# Reshaping a minibinder for a bacterial DUF3293 protein

The target was a bacterial DUF3293 domain-containing protein, or possibly one domain of it, and the starting design was a minibinder of 93 residues.

Target sequence: MSLWEAYRDSVFICRQRLASQLSFAIISAQNPAGELKNPHLNLCLDKRFEGFLQQARIPFRSVVGASADLRFQEKSWIVFCDKVQAMQLGRDLQQNAIYWVEQNKLYLVPVLYQRTEEYLGLFESRVILLAD

Starting design: DDVTVTVDYDEETDSYVVIVRLDEDGNIFFVFVISKGKVYIPMASINGGKLIELPSNPFSFKVSDDVTFSLDEDDVLTITIDDKTIEVDLSLN

Folding the sequences together gives this model.
């Protein structure tokens, strides 16, 4: 199974529901180029991206991207920006791909990968809502 | 006073996350993690994912020509930017 095929099956662990009319990206700063990194390095990368979003005044929310069986999890951010900006952020973070959501439709968007963007179905069908 | 330092504690990794911003706009910043006396820095290879581990205290490390940090045996972090020095005592939270 390629990384692209794994990305196709991702679920998203959220602490809150998002209104279905919102548009946003899901972007991780962790494990650049799909290479697993030391957890402390991933923490650095995650916090650096959060700091950048705060400084740039780009609205965001915390989310965890995960495999369907939840065995692989990767800290990520819901980022409220336009799609072109989201793709540039993914490139700056050396990410293979990002997710784009609009009107509850979920897309897998290639960044470093030379692939065609794929529609993945409804975003809400892949949300796991954490209870407090 | 155009440098801001924030220190947060991350329970999952038992680490202090140190965020340094170098101006009022926050356009320039460094992030590093200190855990159990080791420092993890996303240096020039941050996009390549390489981490630098500094194995013991005290240490001094040059981030760039203008930025140096060090950690002494009392867990006091010193950040020197050009001719300015900022001290942060990590033991105080």

All structures and outcomes here were predicted computationally, and none was tested by experiment.

The binder laid its strands against a helical stretch of the target. Its Val17, Val31 and Val33 together covered target His40, Leu43, Cys44, Lys47 and Arg48, and its Phe29 also leaned on Arg48. Binder Pro42 touched target Cys44, binder Leu51 touched target Leu41, and the binder loop from Asp25 to Asn27 hydrogen-bonded to target Gln55. Each step altered the working design, meaning the best binder up to that point, and was judged against it.

## 1. F29Q + F32R + L51W

These changes decreased predicted affinity and were dropped. On binder strand 3, Phe29 had rested against target Arg48 and Phe32 had grazed target Cys44, while Leu51, in a loop, met target Leu41. The variant had no reliable placement, so its contacts were unknown. Losing aromatic surface or adding a bulky tryptophan could each have been responsible.

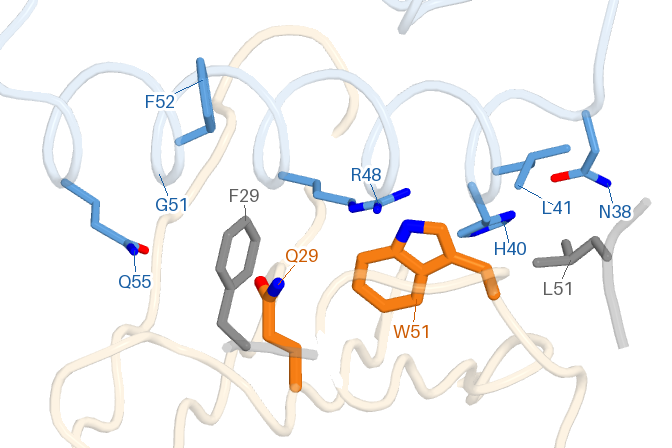
F29Q and L51W overlaid on the earlier pose near target Leu41 and Arg48, with old side chains gray, new ones orange and target residues blue. Dashes in these pictures mark polar contacts in a single prediction; the text follows the consensus of the predictions, so the two can differ.

## 2. G37D + P42F

Predicted affinity increased, and both changes entered the working design. On strand 4, Pro42 had touched only target Cys44, whereas Phe42 also reached target Leu41 and Leu45, a hydrophobic patch well suited to an aromatic ring. Binder Thr13 gained contact with target Pro39, and binder Gly26 lost its backbone hydrogen bond to target Gln55. Loop position 37 had no steady contact in either form, making the ring the likelier contributor, though it was not tested alone.

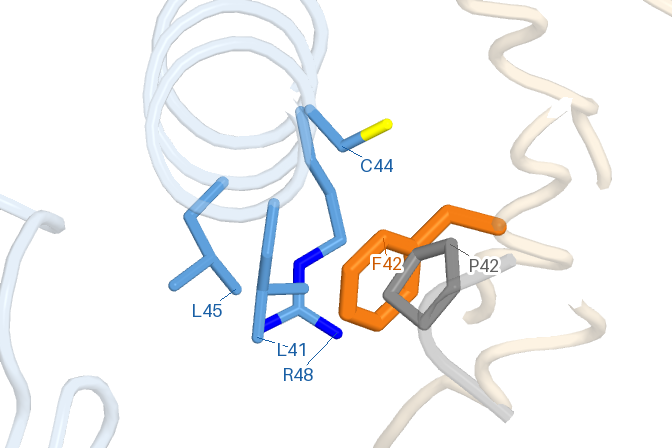
P42F beside target Leu41, Cys44, Leu45 and Arg48.

## 3. T13H + S35P + I81V

This trio was predicted to be helpful and was kept. In its loop, His13 retained threonine's contacts with target Pro39 and Leu43 and added a backbone hydrogen bond to target His40. Pro35, on strand 3, lay against His40 as serine had, while position 81, on strand 8, stayed out of steady contact. Binder Phe42 now also met target Asn38 and His40. A closer fit around His40 may explain the shared gain.

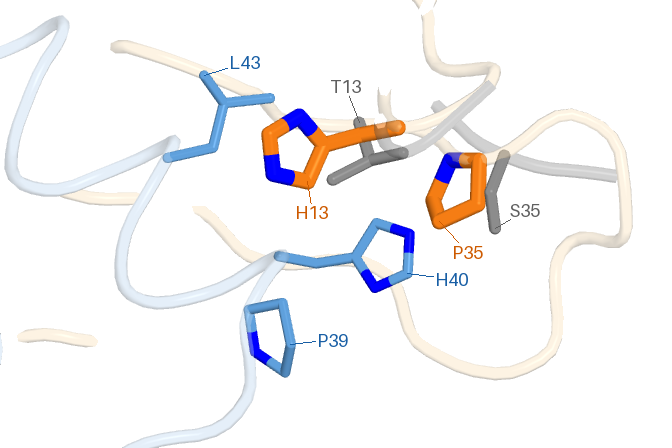
T13H and S35P with target Pro39, His40 and Leu43.

## 4. H13Y + F29L

The pair lowered predicted affinity and was set aside. Tyr13 preserved histidine's interactions and added packing against target His40. Phe29 had by now spanned target Arg48, Gly51 and Phe52, but leucine fell short of Phe52. Binder Arg21 gained a hydrogen bond to the backbone of target Gly51, while binder Asp25 lost its bond to target Gln55. The missing contact between aromatic rings is a plausible, unproven cause.

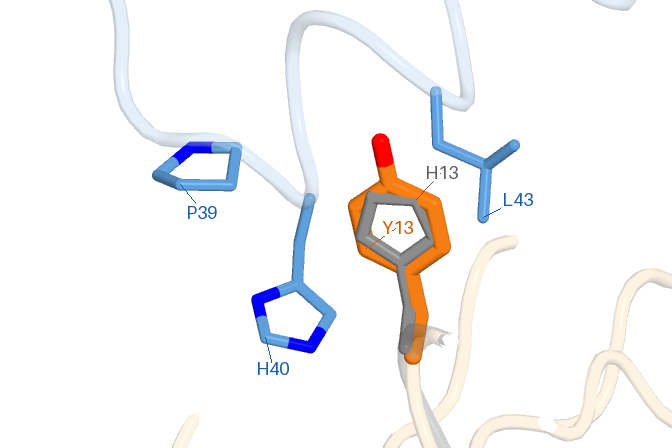
H13Y next to target Pro39, His40 and Leu43.

## 5. P35F + M43L

Predicted affinity fell sharply, so neither change stayed. Pro35 had sat against target His40, and Met43, on strand 4, had only brushed target Cys44. No dependable complex emerged. Phenylalanine may have been too large for the place that compact proline occupied.

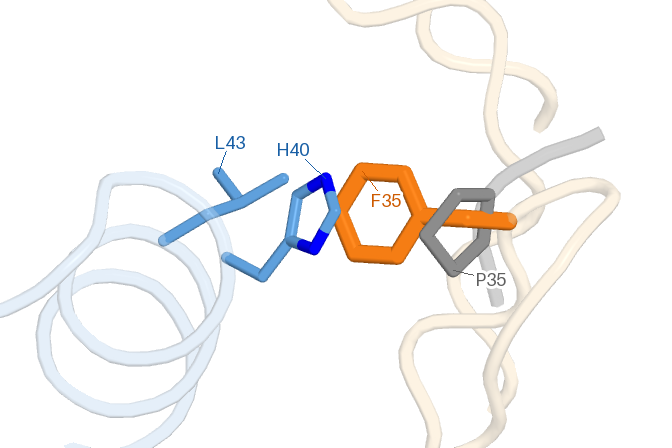
P35F near target His40 and Leu43.

## 6. R21L + F29A

Together these were predicted to be very harmful and were discarded. Arg21, on strand 2, had lightly touched target Gly51, Gln54 and Gln55. The variant's position was uncertain, but alanine would leave bare much of the surface Phe29 had covered, and leucine could not offer arginine's hydrogen bonds to the glutamines.

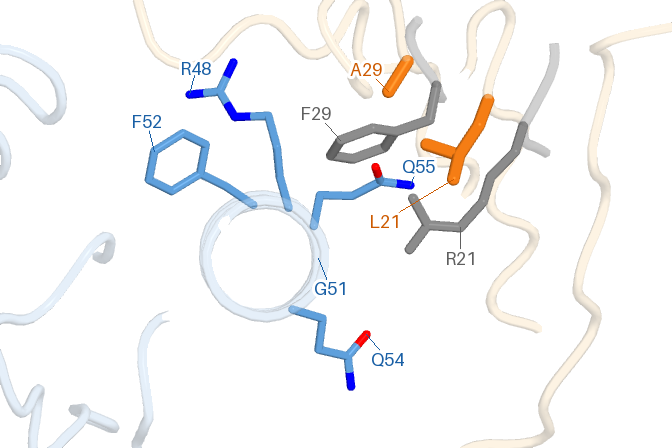
F29A and R21L with target Arg48, Gly51, Phe52, Gln54 and Gln55.

## 7. F42D

This single change caused a large decrease in predicted affinity, and Phe42 was retained. The ring had contacted target Asn38, His40, Leu41 and Cys44, whereas aspartate merely skimmed Cys44. The backbone hydrogen bonds from binder His13 to target His40 and from binder Asp25 to target Gln55 also vanished. A short, charged group was probably a poor cover for this partly hydrophobic surface.

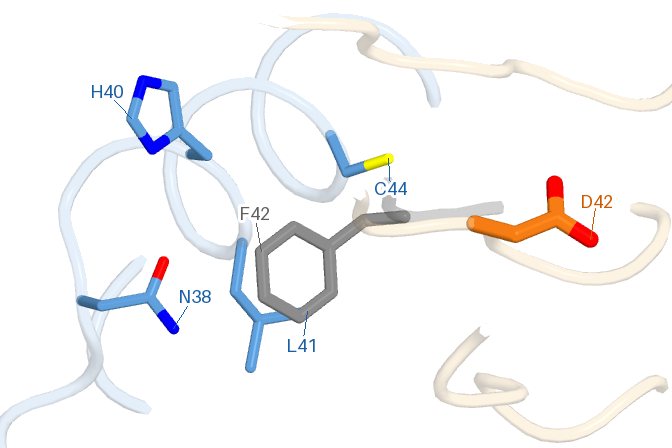
F42D among target Asn38, His40, Leu41 and Cys44.

## 8. L51V

Predicted affinity rose, and Val51 joined the working design. Like leucine, it nestled against target Leu41 and Leu45, although binder Asp25 lost its backbone hydrogen bond to target Gln55. The contacts did not explain the gain; perhaps the shorter hydrophobic side chain fitted with less strain.

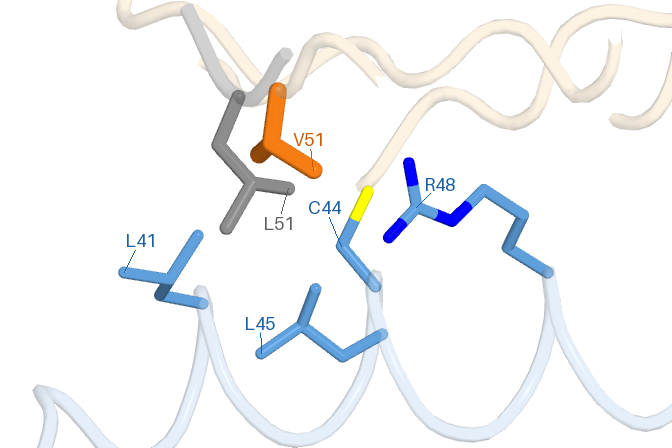
L51V facing target Leu41, Cys44, Leu45 and Arg48.

## 9. G26T + F29N + S45E

The combination was predicted to be strongly harmful and went no further. Loop residue Gly26 had been at the edge of target Gln55, and Ser45, on strand 4, at the edge of target Arg48. The variant could not be placed with confidence. Any attraction between glutamate and Arg48 may have been outweighed by losing the Phe29 ring or glycine's flexibility.

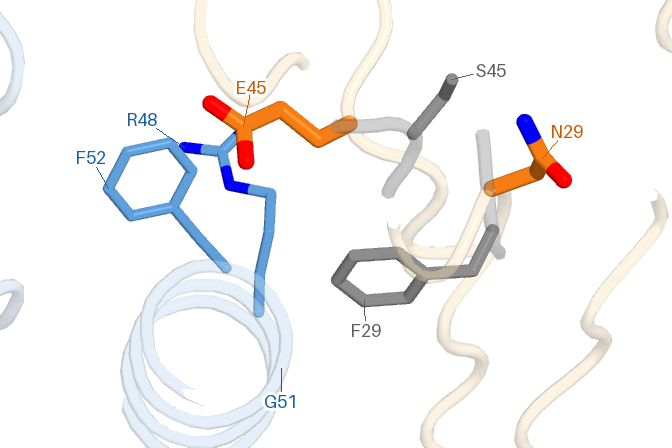
F29N and S45E overlaid on the earlier pose near target Arg48, Gly51 and Phe52.

## 10. V31M + S45R

A steep drop in predicted affinity ruled these out. Val31, on strand 3, had fitted against target Cys44, Lys47 and Arg48, and the variant gave no trustworthy pose. Longer methionine may have crowded that site, while arginine at 45 would bring positive charge close to target Arg48.

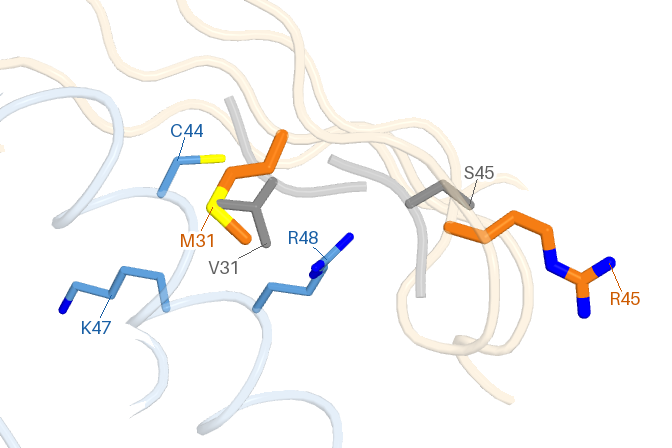
V31M and S45R near target Cys44, Lys47 and Arg48.

## 11. A44M

On its own, this change greatly decreased predicted affinity and was rejected. Ala44, on strand 4, had packed against target Arg48, yet the larger methionine hardly touched it. That suggests a tight spot where extra bulk displaced the binder.

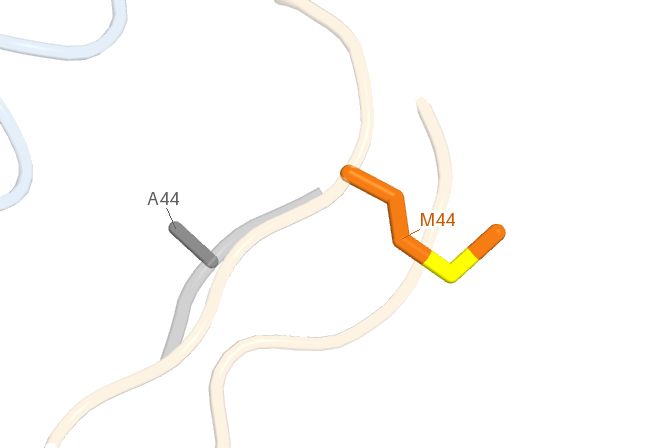
A44M with the old binder overlaid on the new pose, where no target residue is near enough to draw.

## 12. R21Y + M43R

These were predicted to do considerable harm and were left behind. Binder Arg21 had by then formed a hydrogen bond to target Gln54, while Met43 still grazed target Cys44. No convincing pose was found. Tyrosine may have failed to reproduce that bond, or a charge at 43 may have disturbed the binder's strand.

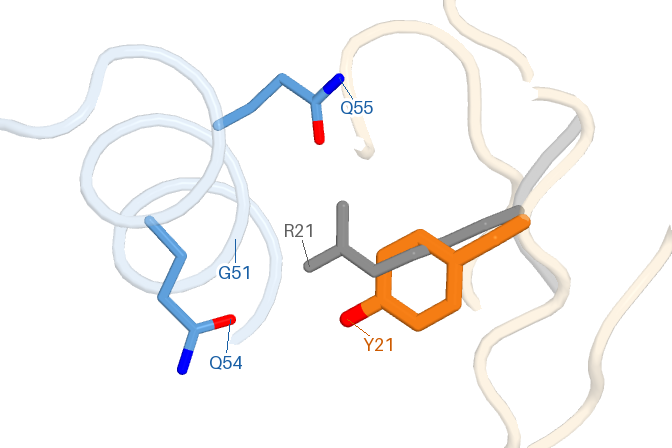
R21Y overlaid on the earlier pose near target Gly51, Gln54 and Gln55.

## 13. P35L + V51F

Predicted affinity decreased substantially, and the working design stood. Both changes enlarged compact residues, Pro35 against target His40 and Val51 against target Leu41 and Leu45. With the binding arrangement unresolved, crowding at either site was only a reasonable guess.

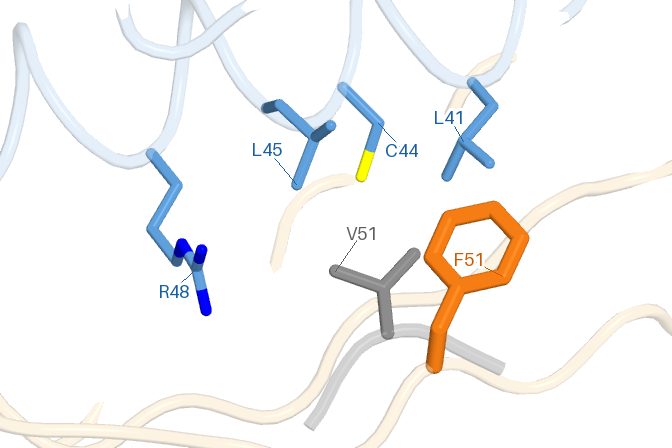
V51F beside target Leu41, Cys44, Leu45 and Arg48.

## 14. H13S + F42Q + I46G

All three were dropped after a major loss of predicted affinity. His13 and Phe42 had engaged the region around target His40, and loop residue Ile46 had touched target Phe52. The variant lacked a credible pose. Each replacement removed a ring or hydrophobic surface, so any could have contributed.

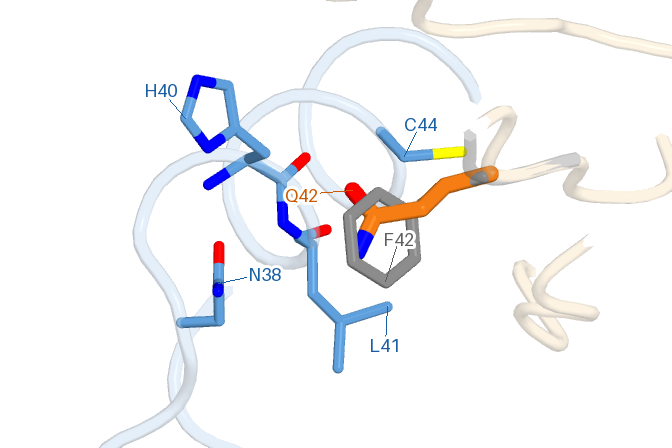
F42Q overlaid on the earlier pose among target Asn38, His40, Leu41 and Cys44.

## 15. F29Y + P35Y

The two tyrosines were predicted to be highly harmful and were not adopted. No reliable complex remained. Tyr29 would add a hydroxyl near target Arg48, Gly51 and Phe52, but Tyr35 also put a large residue beside target His40, as in steps 5 and 13, so the hydroxyl could not be singled out.

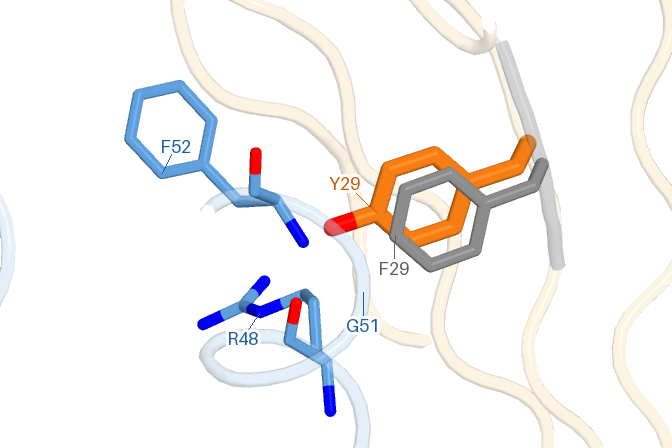
F29Y overlaid on the earlier pose near target Arg48, Gly51 and Phe52.

## 16. N27I + F42W

Predicted affinity dropped heavily, and both changes were abandoned. Loop residue Asn27 had hydrogen-bonded to target Gln55, which an isoleucine side chain cannot do. Tryptophan may also have overfilled the space by target His40, Leu41 and Cys44. The uncertain pose left both explanations open.

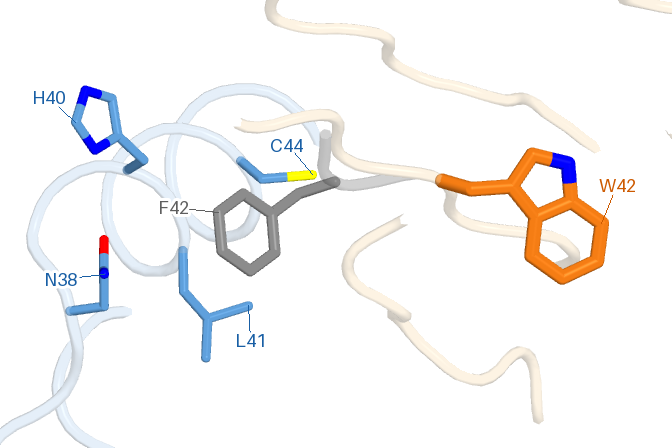
F42W overlaid on the earlier pose among target Asn38, His40, Leu41 and Cys44.

## 17. N27T + S45N

This pair increased predicted affinity and was carried forward. Thr27 gave up the hydrogen bond to target Gln55 and only brushed it, and binder Arg21 lost its bond to target Gln54. However, Asn45 made a backbone hydrogen bond to target Arg48, which serine had scarcely touched. That bond may have outweighed the losses, which also suggests that the Asn27 bond was dispensable.

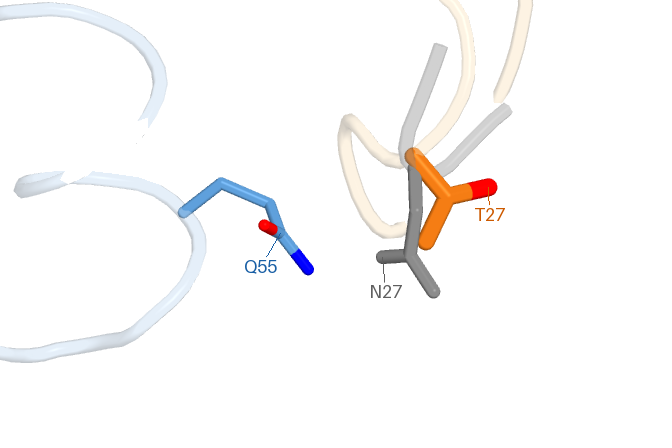
N27T beside target Gln55.

## 18. V3I + S15A + A44S

These changes were predicted to be severely harmful and were not kept. Loop position 3 made no steady contact before or after. On strand 2, Ala15 lacked the hydroxyl for serine's hydrogen bond to target His40, and Ser44 lost alanine's packing on target Arg48. Binder Phe42 slipped from target Asn38 and His40, and binder Asn45 lost its bond to Arg48. Binder Phe29 regained target Arg48 and Phe52, apparently too little to compensate.

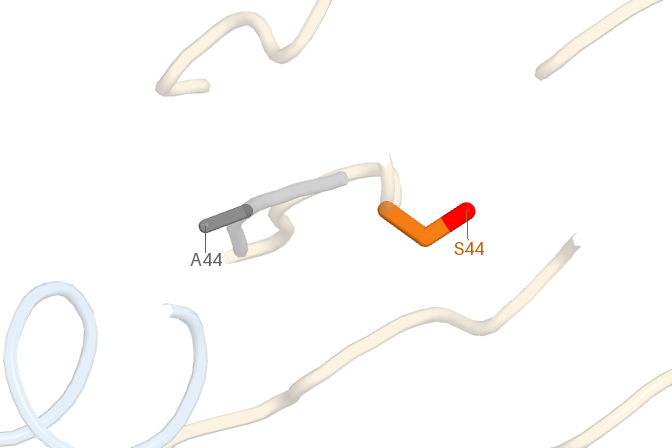
A44S with the old binder overlaid on the new pose, with no target residue close enough to show.

## 19. D10T + G49P

Predicted affinity was far lower, so the pair was discarded. Asp10, on strand 1, had rested on target Leu43, and loop residue Gly49 had made a backbone hydrogen bond to target Arg48. The variant had no well-supported pose. Proline restricts the backbone and may have distorted that loop, though D10T could also have mattered.

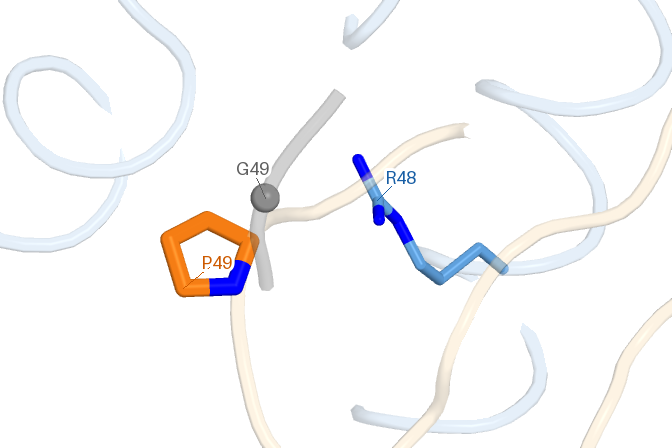
G49P overlaid on the earlier pose beside target Arg48.

## The final design and what the target favors

The best design came from step 17 and had much higher predicted affinity than the start, with a confidently modelled interface. It carried T13H + N27T + S35P + G37D + P42F + S45N + L51V + I81V.

Final design: DDVTVTVDYDEEHDSYVVIVRLDEDGTIFFVFVIPKDKVYIFMANINGGKVIELPSNPFSFKVSDDVTFSLDEDDVLTITVDDKTIEVDLSLN

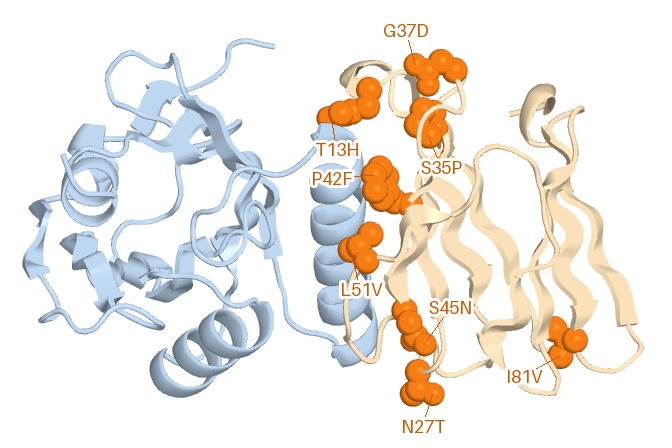
The whole final complex, with the target pale blue, the binder pale orange and side chains that differ from the start as orange spheres.

The predictions favored a close, largely hydrophobic fit along the target's helical surface. Binder Val17, Val31 and Val33 formed its center, and Phe42 covered target Asn38, His40, Leu41 and Cys44. Single changes gave the clearest guidance: phenylalanine over aspartate at binder position 42, alanine over methionine at 44, and valine over leucine at 51.

Around target His40, the favored binder offered His13 and Ser15 for hydrogen bonds and compact Pro35 for packing. At target Arg48, it combined small Ala44 with backbone hydrogen bonds from Asn45 and Gly49. Hydrogen bonds to target Gln54 and Gln55 appeared expendable.

The predictions also favored keeping binder Phe29 and avoiding large side chains at 35 and 51, charge at 45 and proline at 49, although those alternatives were only ever tried alongside other changes.